Side-chain replacements in a minibinder against tick MIX23

The target was protein MIX23 from ticks (Ixodoidea), of which the sequence used may be a single domain. Its site was a helical surface, faced by the two helices of a 63-residue minibinder. All structures and binding outcomes described here came from computational prediction, not from measurement.

Target sequence: MRDTQPGNPADKMAASGTADHATVAPCDDFMAFQEVIKKLRRVDDNIIHTLNTTLPTESFAKHHDAPTLCKDLYEQLRRAYAQRDDAIKQCLQQSKDKLNRLQQQRSSQDDDPDIRRRLRKEQSTLRLLQGELNVEEVVRQRSLKVYQERCRLFYVPPGV

Starting binder: MEEMFDAVYEAQEPFNREPLERYRELGRSSSGAARAEREALAEWIIGMQEQLIELYREMEAAD

Computed backbone of the complex, before any changes:
């Protein structure tokens, strides 16, 4: 989304600079955020598919390329893990901050139904974001296990 | 719909914080039984989150 082309109001939500800014989902719309995380998690699926279909079935003439392939795939996994982890933790922190502000507003306007509704929604959002972080650990561990089983004879990543 | 979201969340609450810790614990074992239990737990963690997301989507649509 380009920040200099105003159009559909949804485009303004995504238009904040270079293409790298477009890789971070807006934290104020959990469903949009979830779609971004699902897309980013497809990187793991694609890497696993490559590992499962390429290494076991490559001809003998291509075995010499396995270390290069494994190094490249590991770097892709590392970037995917970092990107998703940063995105979820950023939105989790913003949700905690927003929840705190809403709780302070409720203390001064105890029976306001609008504040109660926004508080309830933010509590649900916080629960969902924590769940995304929990799922992320599982997804990461699954992907890394497949990587290690397929690549340990060809490339041993540095300590991280 | 909020009540259903809460009910699903509360039904998994004792397992959500502890399931990830158990998942990590099972990962330290190389036994086939631990590996199988670990995979089942991973599917449960993912599945429960998907269920909560679907309920949330329905709550948003009802608003």

The site included target residues F30, M31 and Q34 and a stretch running from about R120 to R142. Each trial made three replacements in the binder and was compared with the incumbent, the best design up to that point, which was initially the starting binder. Replacements were carried forward only where stated.

Trial 1. Q12N and L26A changed binder residues with no steady target contact, while I53T changed a helix 2 residue that packed against target F30, M31 and Q34. The set was predicted to be neutral. T53 lost F30 but kept M31 and hydrogen-bonded to Q34, so a polar contact may have compensated for reduced packing.

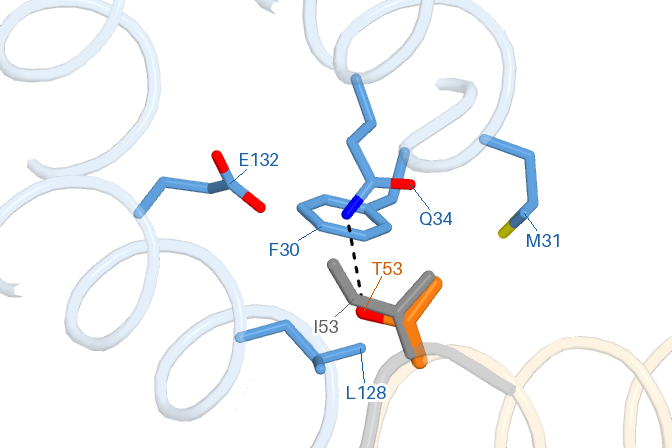
I53T beside target F30, M31 and Q34, with the old side chain gray, the new one orange and target residues blue. These views use one predicted model apiece and draw its polar contacts as dashes; the text goes by what most predictions agree on, which may be fewer bonds.

Trial 2. The replacements were R24L, R35K and Y56D. Binder R24 had formed a salt bridge with target E137, R35 lay near the like-charged K145, and Y56 packed against F30, M31, S124 and L128 while hydrogen-bonding to T125. The modelled interaction stayed about as strong. L24 rested on target Q141, K35 made no steady contact, and D56 kept L128, paired with K121 and hydrogen-bonded to S124. These polar contacts perhaps offset the missing ring.

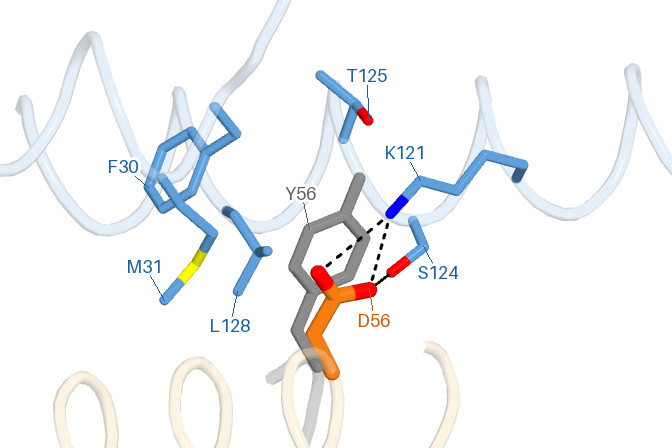
Y56D among target F30, M31, K121, S124, T125 and L128.

Trial 3. R38G, A42G and I46S shortened three helix 2 side chains. R38 had brushed target Q141, A42 had grazed V138 and R142, and I46 had packed against V135. The variant came out level in the prediction. G38 lost contact, and G42 and S46 only skimmed the target valines, suggesting that the original side chains contributed modestly.

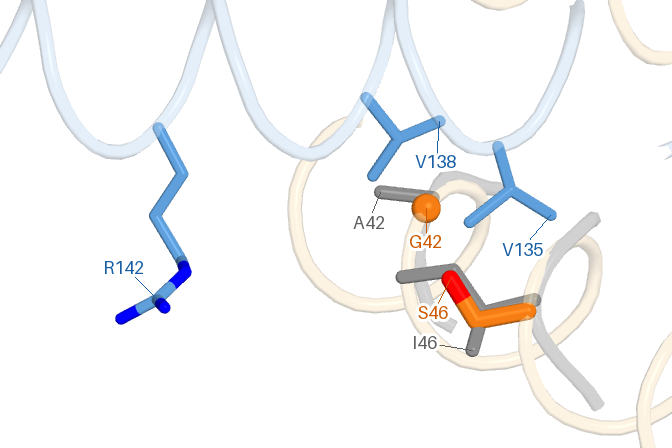
I46S and A42G opposite target V135, V138 and R142.

Trial 4. Y9K, Y23F and A42G were combined. On helix 1, Y9 had packed against target R127 and Y23 against V138 and Q141, while A42 on helix 2 lay at the edge of V138 and R142. The design was predicted to bind better and became the incumbent, carrying all three forward. K9 stayed against R127 despite their like charges, F23 and G42 kept their predecessors' partners, and binder R38 now packed against Q141. Removing a hydroxyl and a methyl group may have eased the fit around V138, but no replacement was isolated.

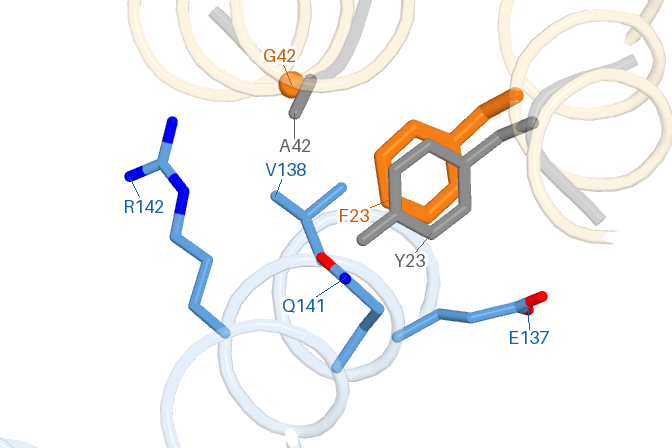
Y23F and A42G near target E137, V138, Q141 and R142.

Trial 5. Q12E, F15Y and R24Y all fell on helix 1, where Q12 grazed target R127, F15 had no steady contact and R24 paired with E137. The modelled interaction got weaker. E12 gained a salt bridge to target K96, Y15 remained without a partner, and Y24 hydrogen-bonded to E137 and lay against Q141, which binder R38 no longer packed against. The lost E137 salt bridge was an incomplete explanation, since trial 2 had tolerated its removal.

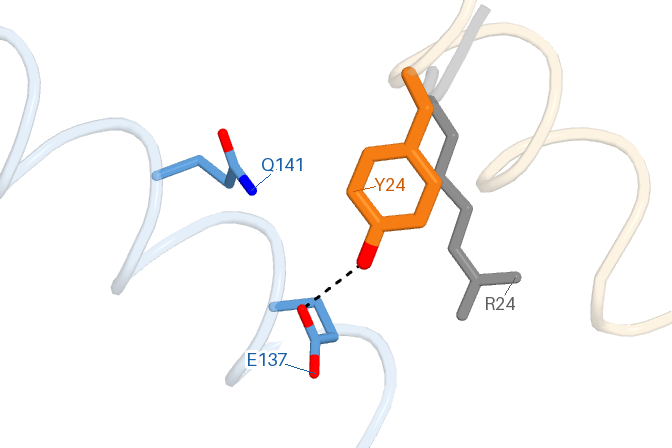
R24Y beside target E137 and Q141.

Trial 6. This trial introduced F5L, E43Y and Y56H. F5 had lightly touched target R120, E43 had formed a salt bridge with R142, and Y56 had covered the patch around F30, M31 and L128. Predicted binding was essentially unchanged. L5 made no steady contact, Y43 packed against R142, and H56 kept M31 and L128. The new rings may have preserved enough packing to make up for the lost polar bonds.

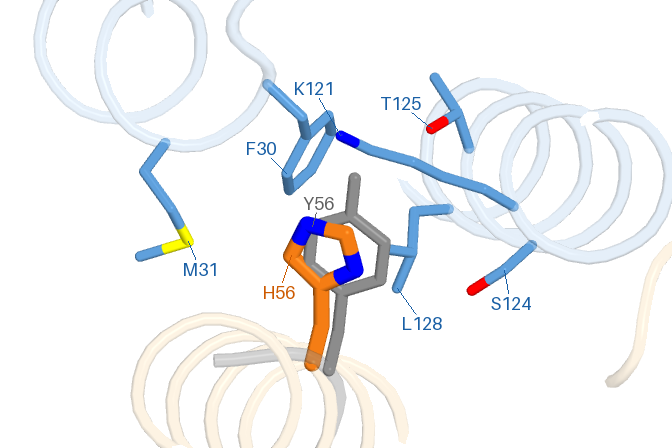
Y56H facing target F30, M31 and L128.

Trial 7. M1L altered a terminal residue with no steady contact, K9Y restored tyrosine where lysine lay against target R127, and Y56F removed the hydroxyl that bonded to target T125. The variant came out behind in the prediction. L1 had no partner, Y9 packed against R127, and F56 retained all of the tyrosine's packing. Apart from the lost hydrogen bond, the contacts offered little explanation.

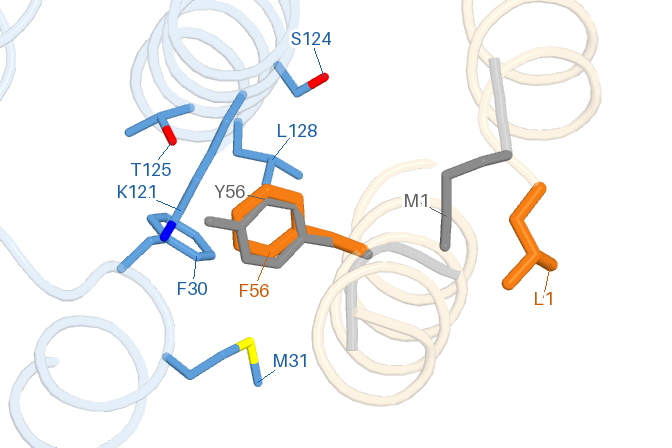
Y56F and M1L, with target F30, M31, T125 and L128 drawn.

Trial 8. Q12W, N16Y and I45P replaced two residues that grazed target R127 and N134, respectively, and one that packed against V138. Together they were predicted to destabilize the complex greatly. W12 found no steady partner, Y16 hydrogen-bonded to N134, P45 still met V138, and binder L20 lost target E137. Proline cannot donate a backbone hydrogen bond and may have distorted helix 2, although it was not tested alone.

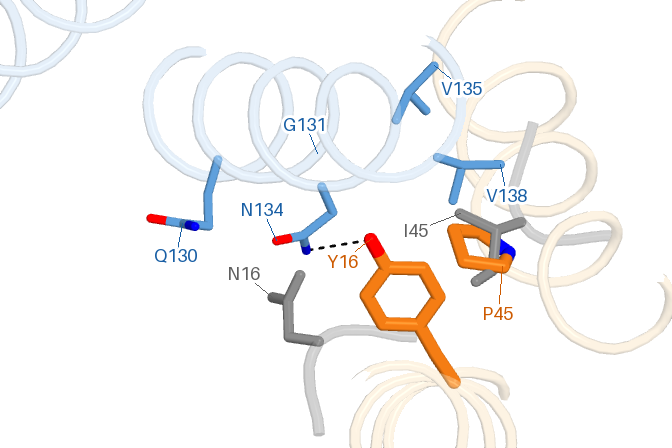
I45P and N16Y near target N134, V135 and V138.

Trial 9. G42L, E43K and Q49R were made on helix 2. G42 had skimmed target V138 and R142, and E43 had paired with R142. Q49 had packed against G131, E132 and V135, hydrogen-bonding to E132 and the L128 backbone. The modelled interaction became much weaker. R49 kept the backbone bond and formed a salt bridge with E132, but K43 lost contact, L42 pressed on R142, and binder L20 and R24 lost their packing on E137. Added bulk and a positive charge near R142 plausibly disturbed the fit.

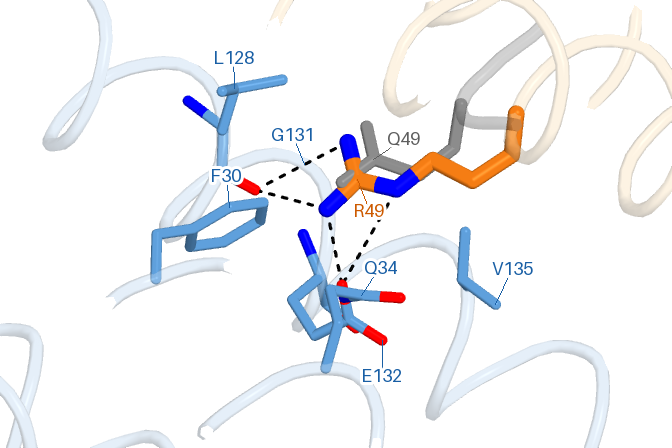
Q49R among target L128, G131, E132 and V135.

Trial 10. G42Y, Q49I and Y56V changed the glycine near target V138, the glutamine bonded to L128 and E132, and the ring against F30 and M31. This design was predicted to bind far worse. The binder shifted: Y42 packed against target V138, V139 and R142, I49 kept only V135, and V56 only L128. As in trial 9, helix 1 lost packing on E137. Both trials enlarged position 42 and replaced Q49, so crowding and the loss of glutamine could not be separated as causes.

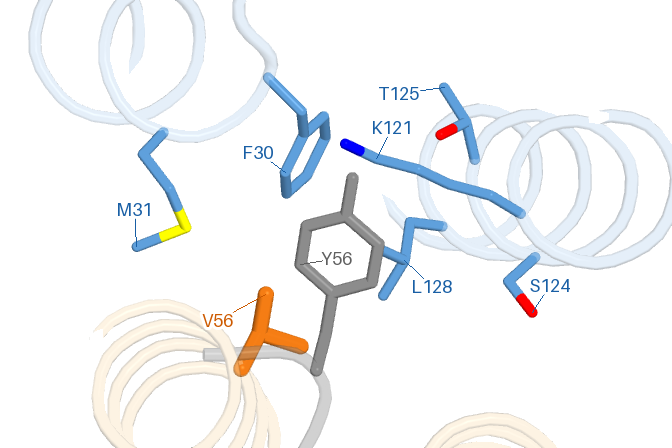
Y56V opposite target F30, M31 and L128.

Trial 11. Before F23V, R38Q and E43R, the binder's F23 packed against target V138 and Q141, R38 against Q141, and E43 paired with R142. The combination was predicted to be deleterious. V23 no longer reached V138, Q38 only brushed Q141 and K145, and R43 had no steady contact. Thinner packing and repulsion from R142 were both plausible causes.

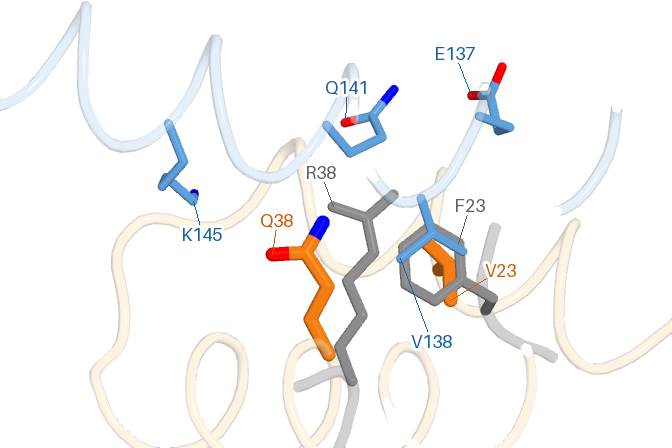
F23V and R38Q near target V138, Q141 and K145.

Trial 12. E2Q, E39D and I45V were conservative replacements of residues that grazed target R116, grazed R142 and packed against V138, respectively. The prediction put the variant behind the incumbent. Q2 brushed target R120, D39 remained marginal at R142, and V45 touched N134, V135 and V138. The contacts did not explain the decline.

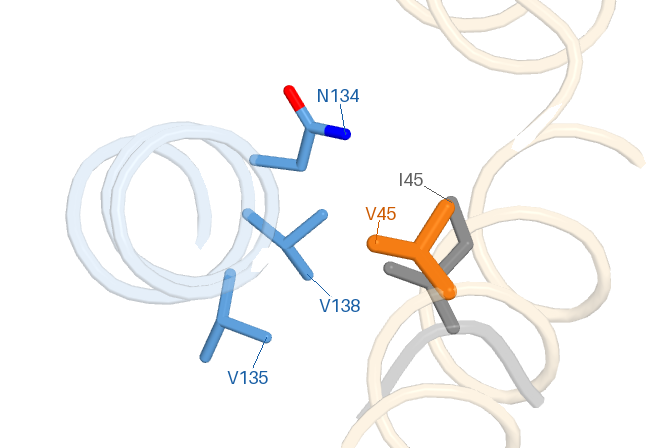
I45V against target N134, V135 and V138.

Trial 13. F23R, I45F and I53K changed three hydrophobic binder residues: F23 against target V138 and Q141, I45 against V138, and I53 against F30, M31 and Q34. The design fell far behind in the prediction. No reliable binding arrangement emerged, so new contacts could not be assigned. Two charges and a larger ring were probably too much for these largely nonpolar patches.

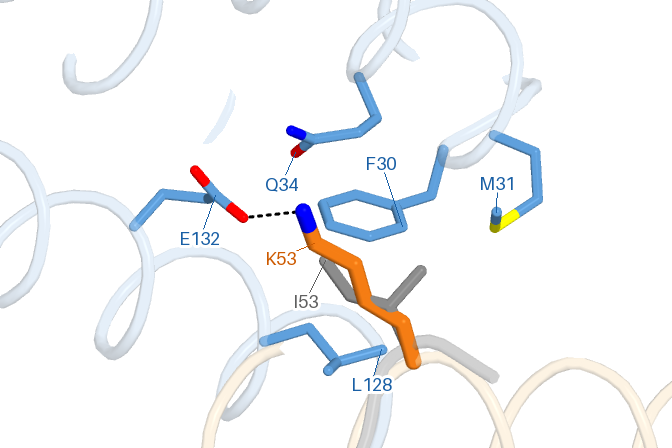
I53K with target F30, M31 and Q34.

Trial 14. F5Y, E39R and R57K replaced residues in slight contact with target R120, R142 and M31, respectively. The predicted effect was neutral. Y5 packed against R120 and K57 against M31, while R39 still only grazed R142. These positions appeared peripheral enough to accommodate the changes, even a charge reversal.

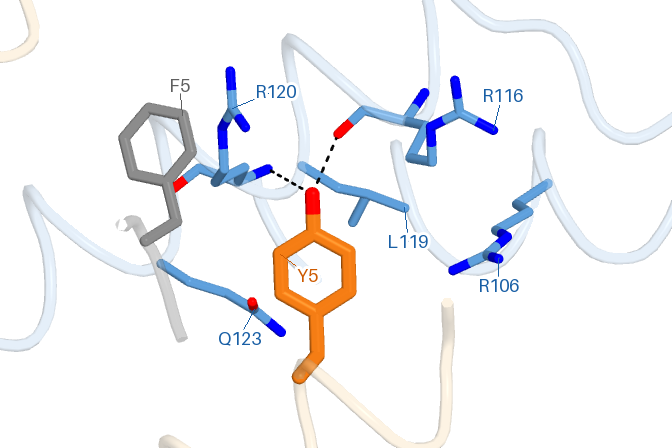
F5Y near target R120 and Q123, with the old binder laid onto the new pose.

Trial 15. L20Y, Y56Q and R57N involved the leucine against target N134 and E137, the ring over F30, M31 and L128, and an arginine grazing M31. The modelled interaction weakened. Y20 kept both partners, N57 packed against M31, and Q56 hydrogen-bonded to S124 and touched L128, while binder I53 moved from M31 to L128. Poorer coverage of F30 and M31 may have mattered, though D56 had given up both without a predicted penalty, perhaps helped by its salt bridge.

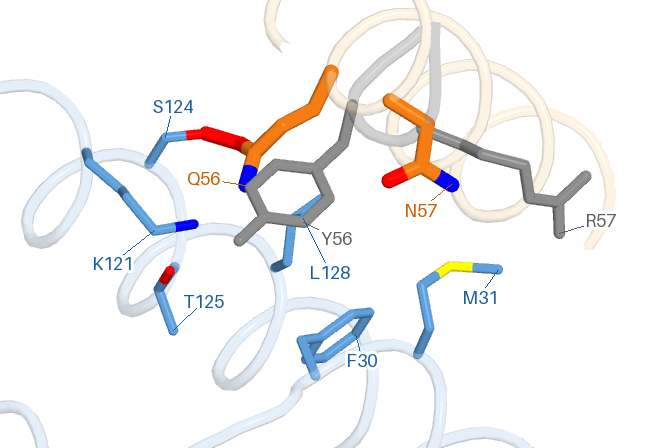
Y56Q and R57N near target F30, M31, S124 and L128.

Trial 16. K9Y, N16Q and Y56F were applied together. K9 had lain against target R127, N16 had grazed N134, and Y56 had hydrogen-bonded to T125 amid its packing contacts. The set was predicted to stabilize the complex, and all three passed into a new incumbent. Y9 packed against target L99, Q123, L126 and R127, and F56 kept the existing packing. Q16 reached R127 and Q130, with backbone-mediated hydrogen bonds to R127 and N134, while binder D6 engaged R106 and Q123. Trial 7 had shared K9Y and Y56F but carried M1L instead of N16Q, suggesting that the longer glutamine helped helix 1 settle against the target.

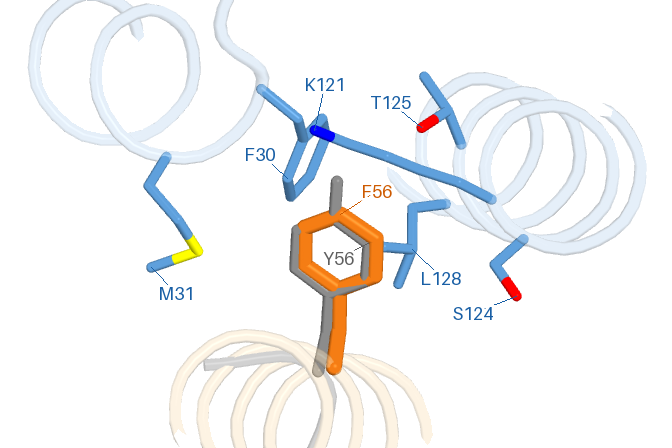
Y56F against target F30, M31, K121, S124 and L128.

Trial 17. Y9I, E13D and I46L changed the tyrosine against target L99, Q123, L126 and R127, a glutamate grazing R127, and an isoleucine against V135 and V138. The variant was predicted to bind worse. L46 kept both valines, but I9 and D13 only brushed R127, and binder D6 lost R106 and Q123. The tyrosine ring may have been needed to hold this end of helix 1 in place.

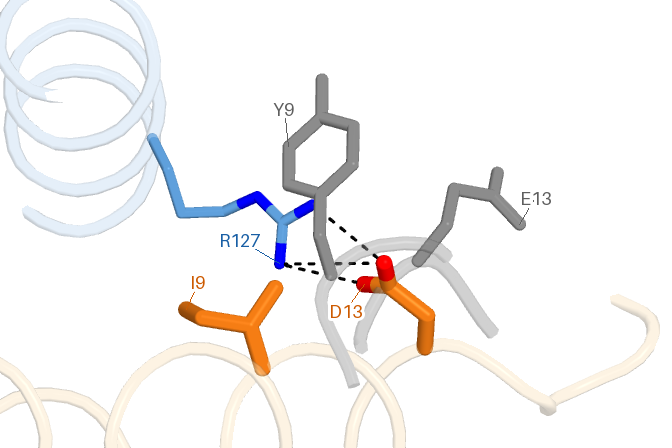
Y9I and E13D near target R127, with the old binder laid onto the new pose.

The best design overall came from trial 16. It differed from the start by N16Q, Y23F, A42G and Y56F, position 9 having returned to tyrosine. It was predicted to bind far better than the starting binder, with a confidently modelled interface.

Final binder: MEEMFDAVYEAQEPFQREPLERFRELGRSSSGAARAEREALGEWIIGMQEQLIELFREMEAAD

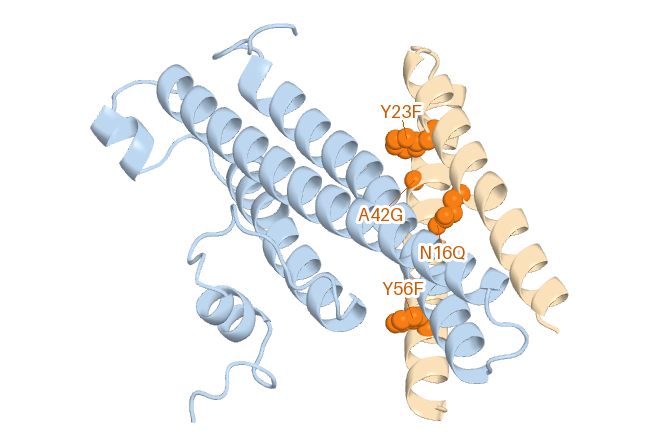
The final complex, with the target pale blue, the binder pale orange and side chains that differ from the start shown as orange spheres.

Although no replacement was tested alone, the predictions favored a consistent pattern. On binder helix 1, they favored Y9 together with Q16 around target R127, supported by acidic E2 and D6 near R106, and a phenyl ring at 23 against V138 and Q141. On helix 2, they favored a very small residue at 42, isoleucine at 45 beside V138, and glutamine at 49 bonding to L128 and E132. Target F30 and M31 were covered by I53 and an aromatic ring at 56, although T53, H56 and D56 appeared in neutral combinations. Glutamate suited position 43 opposite R142, where tyrosine was also tolerated. The predictions disfavored designs with bulk at 42, a positive charge at 43, proline at 45, replacement of Q49, or long basic side chains at 23 and 53.